The surface this antibody covers is small and mixed: the start of a short helix and the loops beside it, where exposed aromatic rings sit among acidic and basic side chains. A binder here has to satisfy greasy and charged neighbors at once. The target is dihydroneopterin aldolase from Archaea, an enzyme of the folate pathway, and the binder is an antibody Fv. The structures come from a prediction model, and every change in binding below reflects that model's own score for the interface, not a laboratory measurement.

Target: MAYTIGLEGYEVHATHGWFDHELERTQPFVVDVTVVTASAGATQLDATVNYADLQGAVDAVLLESEQPYRLLEAMVDAILDRLMATPGVAKATVRIAKPEAPLPHPGGCPWVEASRATEAEP
Starting design: VH: EVQLVESGGGLVQPKGSLKLSCAASGFEFEIYSMNWVRQAPGKGLEWVARIDEPDDGSATYYADSVKDRFTISRDDSQSMLYLQMNNLKTEDTAMYYCVRREIKNIGGGVRWYFAYWGQGTLVTVSA VL: DIQMTQSTSSLSASLGDRVTISCRASQDISNELNWYQQKPDGTVKVLIYYASRLQSGVPSRFSGSGSGTDYSLTISNLEQEDIATYFCQQAYDDPPTFGGGTKLEIK

Co-folded model of the target and the binder:
Amino acid sequence: MAYTIGLEGYEVHATHGWFDHELERTQPFVVDVTVVTASAGATQLDATVNYADLQGAVDAVLLESEQPYRLLEAMVDAILDRLMATPGVAKATVRIAKPEAPLPHPGGCPWVEASRATEAEP
Amino acid sequence: EVQLVESGGGLVQPKGSLKLSCAASGFEFEIYSMNWVRQAPGKGLEWVARIDEPDDGSATYYADSVKDRFTISRDDSQSMLYLQMNNLKTEDTAMYYCVRREIKNIGGGVRWYFAYWGQGTLVTVSA
Amino acid sequence: DIQMTQSTSSLSASLGDRVTISCRASQDISNELNWYQQKPDGTVKVLIYYASRLQSGVPSRFSGSGSGTDYSLTISNLEQEDIATYFCQQAYDDPPTFGGGTKLEIK
Repeated sequence: MAYTIGLEGYEVHATHGWFDHELERTQPFVVDVTVVTASAGATQLDATVNYADLQGAVDAVLLESEQPYRLLEAMVDAILDRLMATPGVAKATVRIAKPEAPLPHPGGCPWVEASRATEAEP
Repeated sequence: EVQLVESGGGLVQPKGSLKLSCAASGFEFEIYSMNWVRQAPGKGLEWVARIDEPDDGSATYYADSVKDRFTISRDDSQSMLYLQMNNLKTEDTAMYYCVRREIKNIGGGVRWYFAYWGQGTLVTVSA
Repeated sequence: DIQMTQSTSSLSASLGDRVTISCRASQDISNELNWYQQKPDGTVKVLIYYASRLQSGVPSRFSGSGSGTDYSLTISNLEQEDIATYFCQQAYDDPPTFGGGTKLEIK
């Protein structure tokens, strides 16, 4: 039996974005992460993922990276890289929204979402 | 590869005017703030002016020594940075560098440095 | 404005030597200090940022240290290409300001 484990609505204030001013002033990013476990019944010592691991993967990219990200896609990819490298993860989905993103007209909340899965083995 | 190439320097009389240009290539010019830094002969470096990118309103900032005499501007469609220098003084004699910053996030804070420099263009203000 | 002082205006050293260039700020700048190299032909590049971080492509014989008001650039195993003038610059407060420079010559 596989489980889905999620972290929803995680708001992080960081200095990422396309323009130099976005690298100089913080803005909120709202992150949703879900992972599907590789197989039910794995021991916690062998290959488990917990919801603190999800937050840790997000923090490593958004808060701890010294090189800022200019593209949401790159941030999503970086978080997915870390999640898929975590033992016990069969599939991960990451969504990042920029509620205060600079848009040509007021309104809207742009976001990027991507998923990855391992290739199944018998 | 980031390249910054200044031009427009030369000999000019006091109270004269001169316009410097910087041609930028190898990067998305319109997303960066841009700077001018100068060096008088035998002296150290002095920051002169900055202009923000258009999405941040292209705001301008000047050193006190050049305020109201120099105007920084940019043409993002041509990836060009300019410095209009009016009412020139002999103390404005210097090598002028076009400079772009790099920005990092270290220790929870925004850190920057002048990462890319052109080769400079010489302005000599003399009678 | 924050004044940056490099008390030594010139240094002479031999190939292979270890040299240290000092920089002092007129107030605490919380490690927001950068080091630049200006070659004799006038070209300028950044060596060190945030007091101690090495810029990509800069040889590891360059290092930066210090805190508060006192900072140093150290060059170990001096090479011929290190003939240059070295400037510190604070990024703590506007306007950004530079030290007066330290010219390094090799005997």

Numbering runs sequentially along each chain. Binder residues are always labeled heavy-chain or light-chain.

In the starting model, heavy-chain I31 in CDR-H1 packs against the target's W18, F19 and R70. Heavy-chain E53 and D55 in CDR-H2 reach F19 and H21, while D56 pairs with R25. In CDR-H3, heavy-chain R101 forms a salt bridge with E24, and I103 packs against D20, L23 and E24. The light chain adds one salt bridge, from R53 to E66.

## Trial 1: S33I and I103Y

Problem: Heavy-chain S33 touches the target only through its backbone, and heavy-chain I103 offers only packing. What happens with the mutations S33I and I103Y?

Solution: The pair is predicted to stabilize the complex, and it becomes the parent. Heavy-chain I33 keeps the backbone hydrogen bond to D20 and now packs on it too. Heavy-chain Y103 keeps its predecessor's packing and adds a hydrogen bond to E24. Nearby, heavy-chain R50 gains a salt bridge with E24, while D56 loses its own with R25. A likely reason is that tyrosine combines an aromatic face with a polar hydroxyl, though the two mutations are not separated.

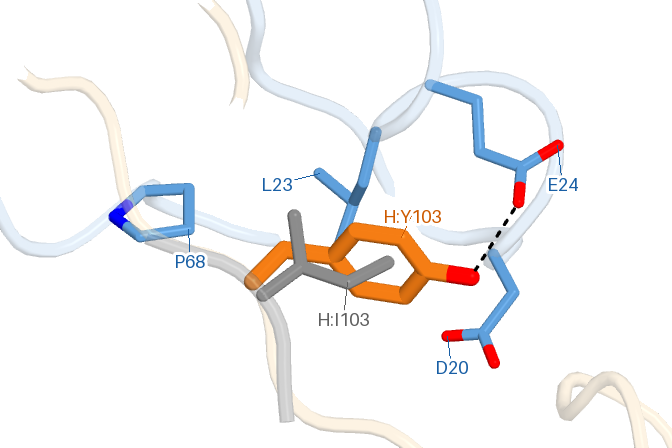
Heavy-chain I103Y beside target residues D20, L23, E24 and P68, with the old side chain in gray, the new one in orange and the target in blue. Dashes in these pictures mark polar contacts in a single prediction; the discussion ignores those that don't recur across predictions.

## Trial 2: E28D, D56E and Y103W

Problem: Two heavy-chain acids change length, E28D and D56E, and Y103W enlarges the aromatic ring in CDR-H3. Does the interface accept all three?

Solution: This variant is predicted to bind more weakly, so the parent stays. Heavy-chain D28 still packs on W18, and E56 gains a hydrogen bond to H21. Heavy-chain W103 keeps the packing on D20, L23 and E24 but bonds to D20 instead of E24. That lost bond to E24 may matter, but three mutations arrive together.

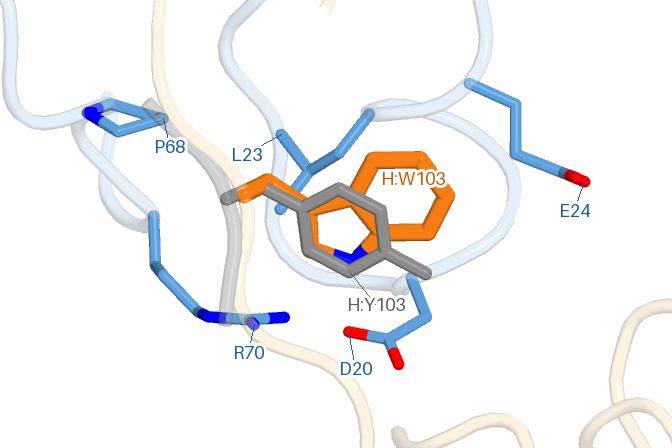
Heavy-chain Y103W beside target residues D20, L23, E24, P68 and R70.

## Trial 3: E53D and D55S

Problem: Heavy-chain E53 and D55 sit side by side in CDR-H2, facing F19 and H21. What if E53D shortens one acid and D55S replaces the other with a small neutral side chain?

Solution: The change is predicted to boost binding, and both mutations carry forward in the new parent. Heavy-chain D53 keeps every contact of the glutamate: packing on F19 and H21, plus hydrogen bonds to the side chain and backbone of H21. Heavy-chain S55 still packs on F19 and gains a hydrogen bond to H21. That extra polar contact is a plausible contributor.

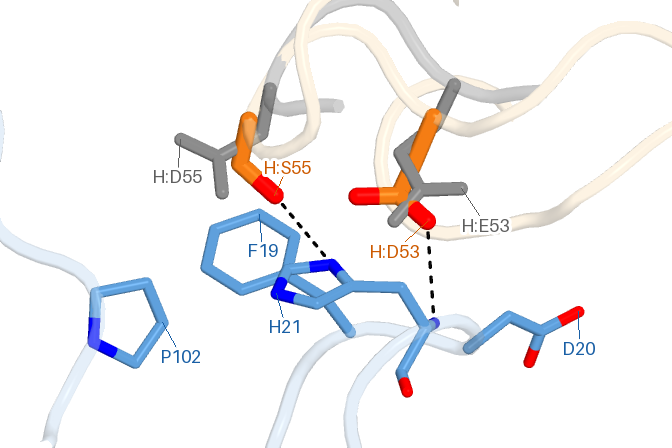
Heavy-chain E53D and D55S beside target residues F19, D20, H21 and P102.

## Trial 4: Y32R, D53Q and K104Y

Problem: Heavy-chain Y32 packs on D20 and R70, D53 bonds to H21, and K104 bonds to Q67. Can Y32R, D53Q and K104Y stand in for them?

Solution: The trio is predicted to destabilize the complex severely, and the parent is unchanged. The model finds no placement it trusts, so no new contacts can be read. One possible factor is that D53Q removes a negative charge next to H21, a residue that can carry a positive one.

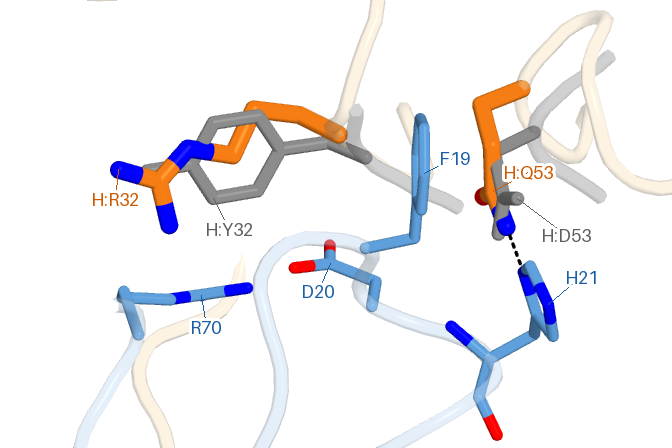
Heavy-chain D53Q and Y32R beside target residues F19, D20, H21 and R70.

## Trial 5: S55F and R53G

Problem: Heavy-chain S55F puts a large ring near F19, while light-chain R53G removes the side chain that pairs with E66. How does the interface respond?

Solution: It is predicted to bind far more weakly, and the parent holds. Heavy-chain F55 packs on F19 and P104 but gives up the hydrogen bond to H21. Light-chain G53 has no lasting contact with the target, although light-chain Y49 picks up a hydrogen bond to E66. The loss of a charge pair at E66 probably hurts, but the share of each mutation is unknown.

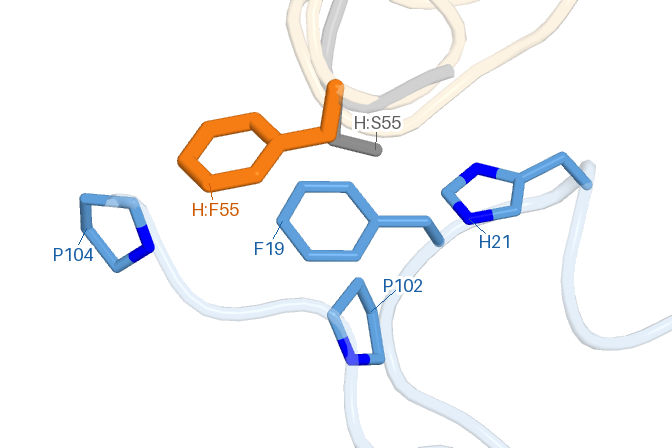
Heavy-chain S55F beside target residues F19, H21, P102 and P104.

## Trial 6: Y32K, D56H and Y103E

Problem: Three heavy-chain positions change charge at once: Y32K, D56H and Y103E. Does this suit a surface that carries both acids and bases?

Solution: Binding is predicted to diminish drastically, so the parent remains. The variant has no reliable pose to inspect. In the parent, heavy-chain Y103 lies against D20 and E24, so a glutamate there would probably meet like charge.

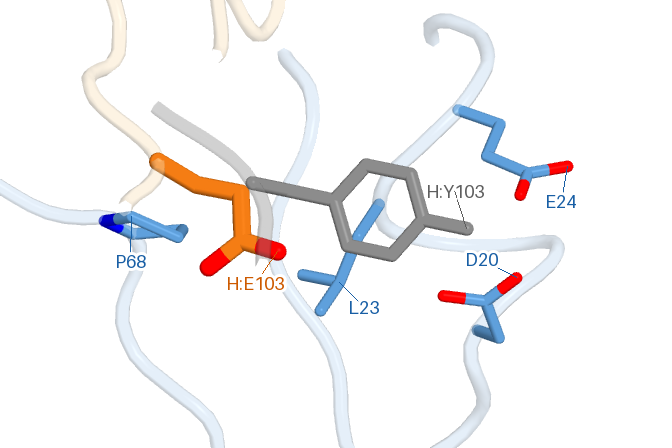
Heavy-chain Y103E beside target residues D20, L23, E24 and P68.

## Trial 7: Y32D, D53N and S55H

Problem: What if heavy-chain Y32D adds an acid in CDR-H1 while D53N and S55H remake the CDR-H2 contacts with F19 and H21?

Solution: The complex is predicted to be heavily destabilized, and the parent stays in place. Once more the model offers no dependable arrangement. D53N keeps the size of the side chain but drops its charge, which may weaken the match to H21; the contacts cannot confirm it.

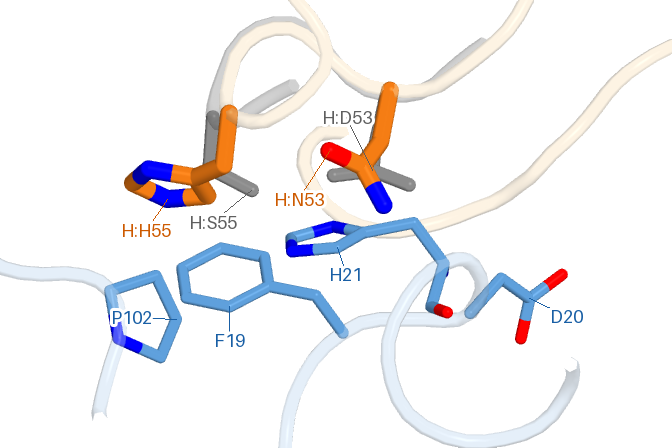
Heavy-chain D53N and S55H, laid onto the earlier design's pose, beside target residues F19, D20, H21 and P102.

## Trial 8: D53S and Y103W

Problem: Heavy-chain D53S trades the acid at H21 for a small hydroxyl, and Y103W brings tryptophan to CDR-H3. Is this pair tolerated?

Solution: It is predicted to bind much more weakly than the parent, which is kept. No trustworthy pose emerges, so the contacts do not explain the drop. What the parent stands to lose is clear: the bonds from heavy-chain D53 to H21 and from Y103 to E24.

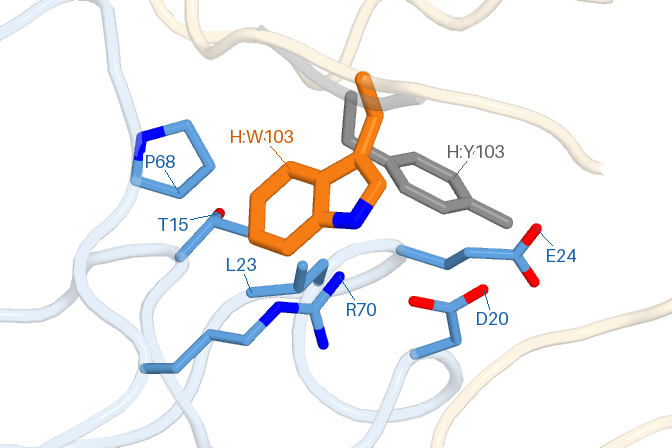
Heavy-chain Y103W, laid onto the earlier design's pose, beside target residues T15, D20, L23, E24, P68 and R70.

## Trial 9: Y32M and N105L

Problem: Heavy-chain Y32M and N105L both make the surface greasier. Can added packing replace polar contact?

Solution: The variant is predicted to diminish binding, and the parent continues. Heavy-chain M32 still packs on D20 and R70. Heavy-chain L105 packs on T15, E66 and P68 and keeps its backbone bond to E66, but the side chain's hydrogen bond to the backbone of T15 disappears. Leucine cannot make such a bond, a likely part of the cost.

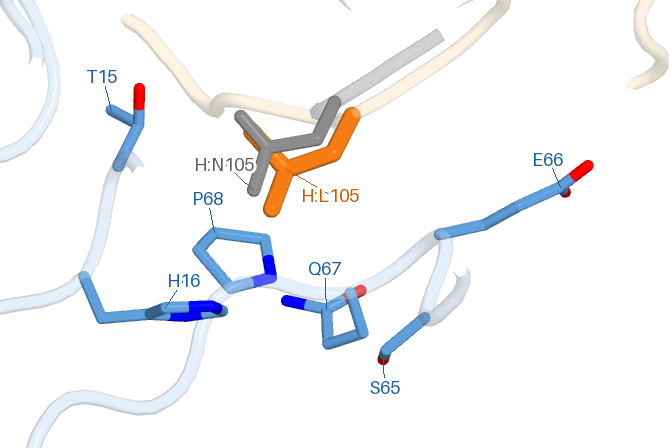
Heavy-chain N105L beside target residues T15, H16, S65, E66, Q67 and P68.

## Trial 10: E30G, Y32T and V110N

Problem: Heavy-chain E30G and Y32T trim CDR-H1, and V110N swaps a greasy side chain for a polar one in CDR-H3. What is the net effect?

Solution: This combination is predicted to bind more tightly, and all three mutations join the parent. Position 30 makes only marginal contact with F19 before and after, and heavy-chain T32 gives up most of the tyrosine's packing. Heavy-chain N110 still packs on T15 and E24 and adds a hydrogen bond to the backbone of E24, a plausible source of the gain. One blemish appears: heavy-chain R100 now sits near R70, with like charge.

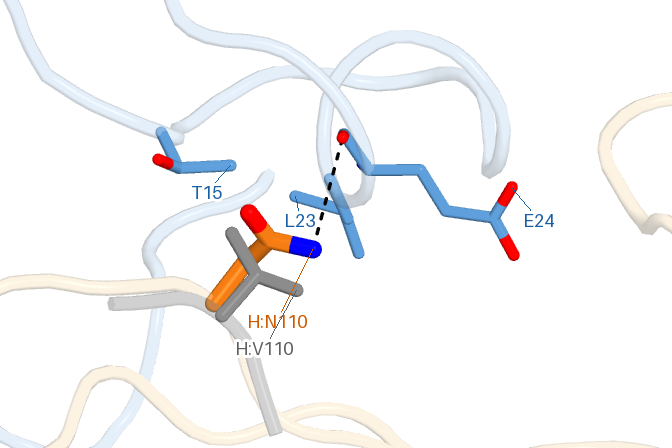
Heavy-chain V110N beside target residues T15, L23 and E24.

## Trial 11: D53G, Y103H and K104P

Problem: Heavy-chain D53G removes a side chain, Y103H exchanges one ring for another, and K104P replaces a flexible base with a rigid residue. Does the interface survive?

Solution: The complex is predicted to be greatly destabilized, so the parent stands. No confident contacts remain to examine. Glycine and proline cannot supply the side-chain hydrogen bonds that heavy-chain D53 and K104 make to H21 and Q67, which may contribute.

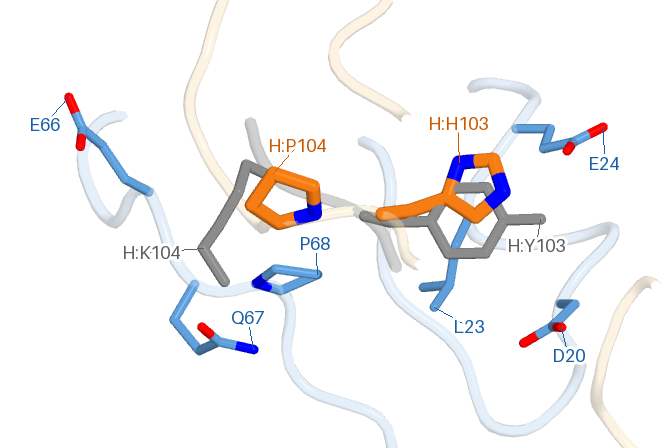
Heavy-chain Y103H and K104P, laid onto the earlier design's pose, beside target residues D20, L23, E24, E66, Q67 and P68.

## Trial 12: R50K and R101K

Problem: Two heavy-chain arginines, R50 and R101, both pair with E24. Does it matter if R50K and R101K make them lysines?

Solution: Hardly: predicted binding is about the same, and the parent is retained. Heavy-chain K101 keeps the salt bridge, while K50 has only slight contact with E24. Positive charge is preserved at both positions, which probably explains the tolerance.

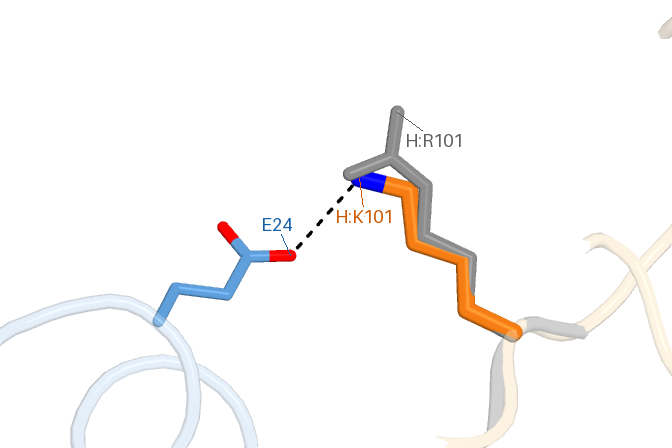
Heavy-chain R101K beside target residue E24.

## Trial 13: I31D and R50N

Problem: Heavy-chain I31 packs among W18, F19 and R70. What do I31D and R50N do to the parent?

Solution: They are predicted to weaken binding profoundly, and the parent is untouched. The model cannot place the variant with confidence. An acid is a poor likely substitute for isoleucine beside two aromatic rings, though R50N also removes a charge that pairs with E24.

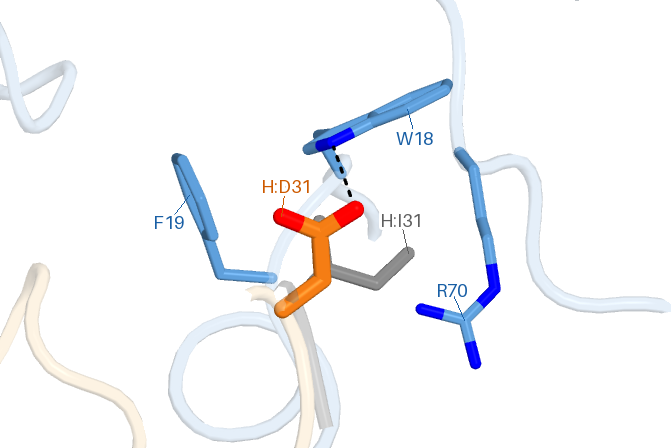
Heavy-chain I31D beside target residues W18, F19 and R70.

## Trial 14: S55I, Y103F and N105Q

Problem: Heavy-chain S55I adds bulk, Y103F removes only a hydroxyl, and N105Q lengthens an amide. Is the sum favorable?

Solution: The trio is predicted to destabilize the complex, leaving the parent as it was. Heavy-chain I55 gains packing on H21 and P102 but loses its hydrogen bond to H21. Heavy-chain F103 keeps its packing yet loses the bond to E24. Heavy-chain Q105 gathers new bonds around T15, L62, L63 and S65. Those gains evidently do not compensate, perhaps because two established polar contacts are gone.

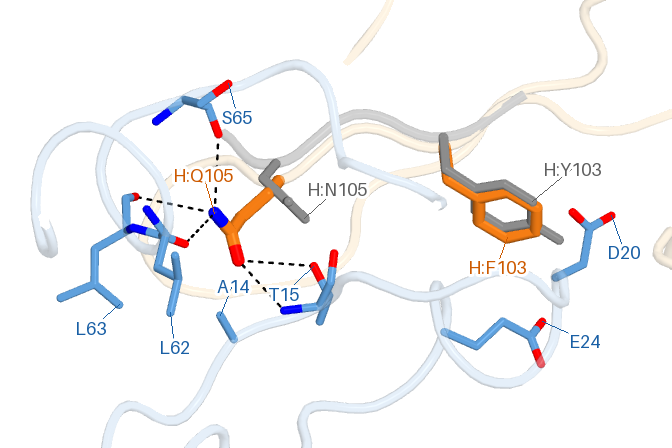
Heavy-chain N105Q and Y103F beside target residues A14, T15, D20, E24, L62, L63 and S65.

## Trial 15: I33N and Y103H

Problem: Heavy-chain I33N and Y103H both put polar groups near D20 and E24. Do they improve on the parent?

Solution: No, the pair is predicted to bind more weakly, and the parent is kept. Heavy-chain N33 retains the backbone bond to D20 and gains a hydrogen bond to E24, and H103 reproduces the tyrosine's listed contacts. However, heavy-chain R50 loses its salt bridge with E24, which may offset the gain.

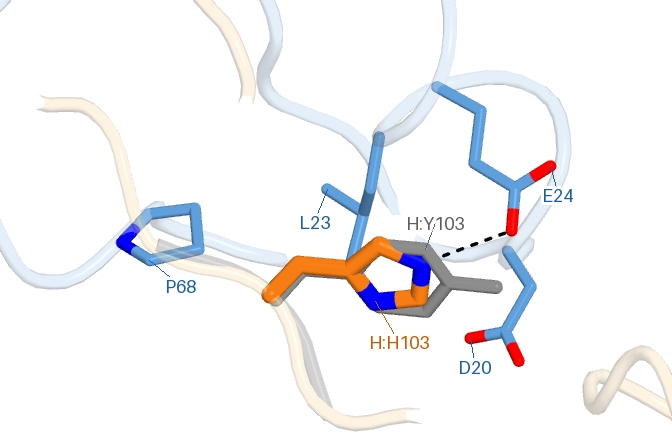
Heavy-chain Y103H beside target residues D20, L23, E24 and P68.

## The final design

The best design is the parent from trial 10. It carries heavy-chain E30G, S33I, Y32T, E53D, D55S, I103Y and V110N, and is predicted to bind far more tightly than the start, with moderate confidence in its interface.

Final design: VH: EVQLVESGGGLVQPKGSLKLSCAASGFEFGITIMNWVRQAPGKGLEWVARIDDPSDGSATYYADSVKDRFTISRDDSQSMLYLQMNNLKTEDTAMYYCVRREYKNIGGGNRWYFAYWGQGTLVTVSA VL: DIQMTQSTSSLSASLGDRVTISCRASQDISNELNWYQQKPDGTVKVLIYYASRLQSGVPSRFSGSGSGTDYSLTISNLEQEDIATYFCQQAYDDPPTFGGGTKLEIK

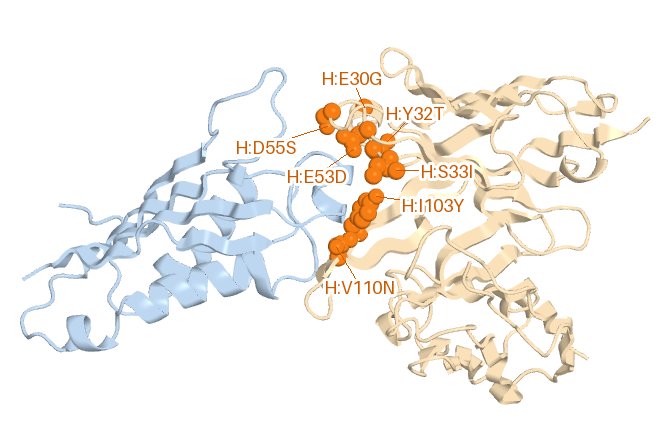
The whole final complex, with the target in pale blue, the binder in pale orange and the side chains that differ from the start as orange spheres.

## What this target wants from a binder

The predictions favor a heavy chain that does most of the work. Near W18 and F19, they favor a greasy side chain at position 31. Near H21, they favor a short acid at 53 and a small hydroxyl at 55; every neutral replacement tried at 53, and every larger side chain at 55, sits in a losing combination.

Around D20 and E24, tyrosine at 103 is the best choice seen. Tryptophan, phenylalanine, histidine and glutamate all appear in weaker variants, always alongside other mutations. Isoleucine at 33 and asparagine at 110 belong to winning sets, and positive charge at 50 and 101 suits E24, whether from arginine or lysine. Asparagine at 105 serves T15 and E66 better than leucine or glutamine appears to, and light-chain R53 is worth keeping for E66.

What to avoid, with the same caution about combined mutations, is an acid at 31 or 103, bulk at 55, and packing bought by giving up a polar contact. Position 32 is more forgiving than its packing suggests, since threonine there belongs to the best design.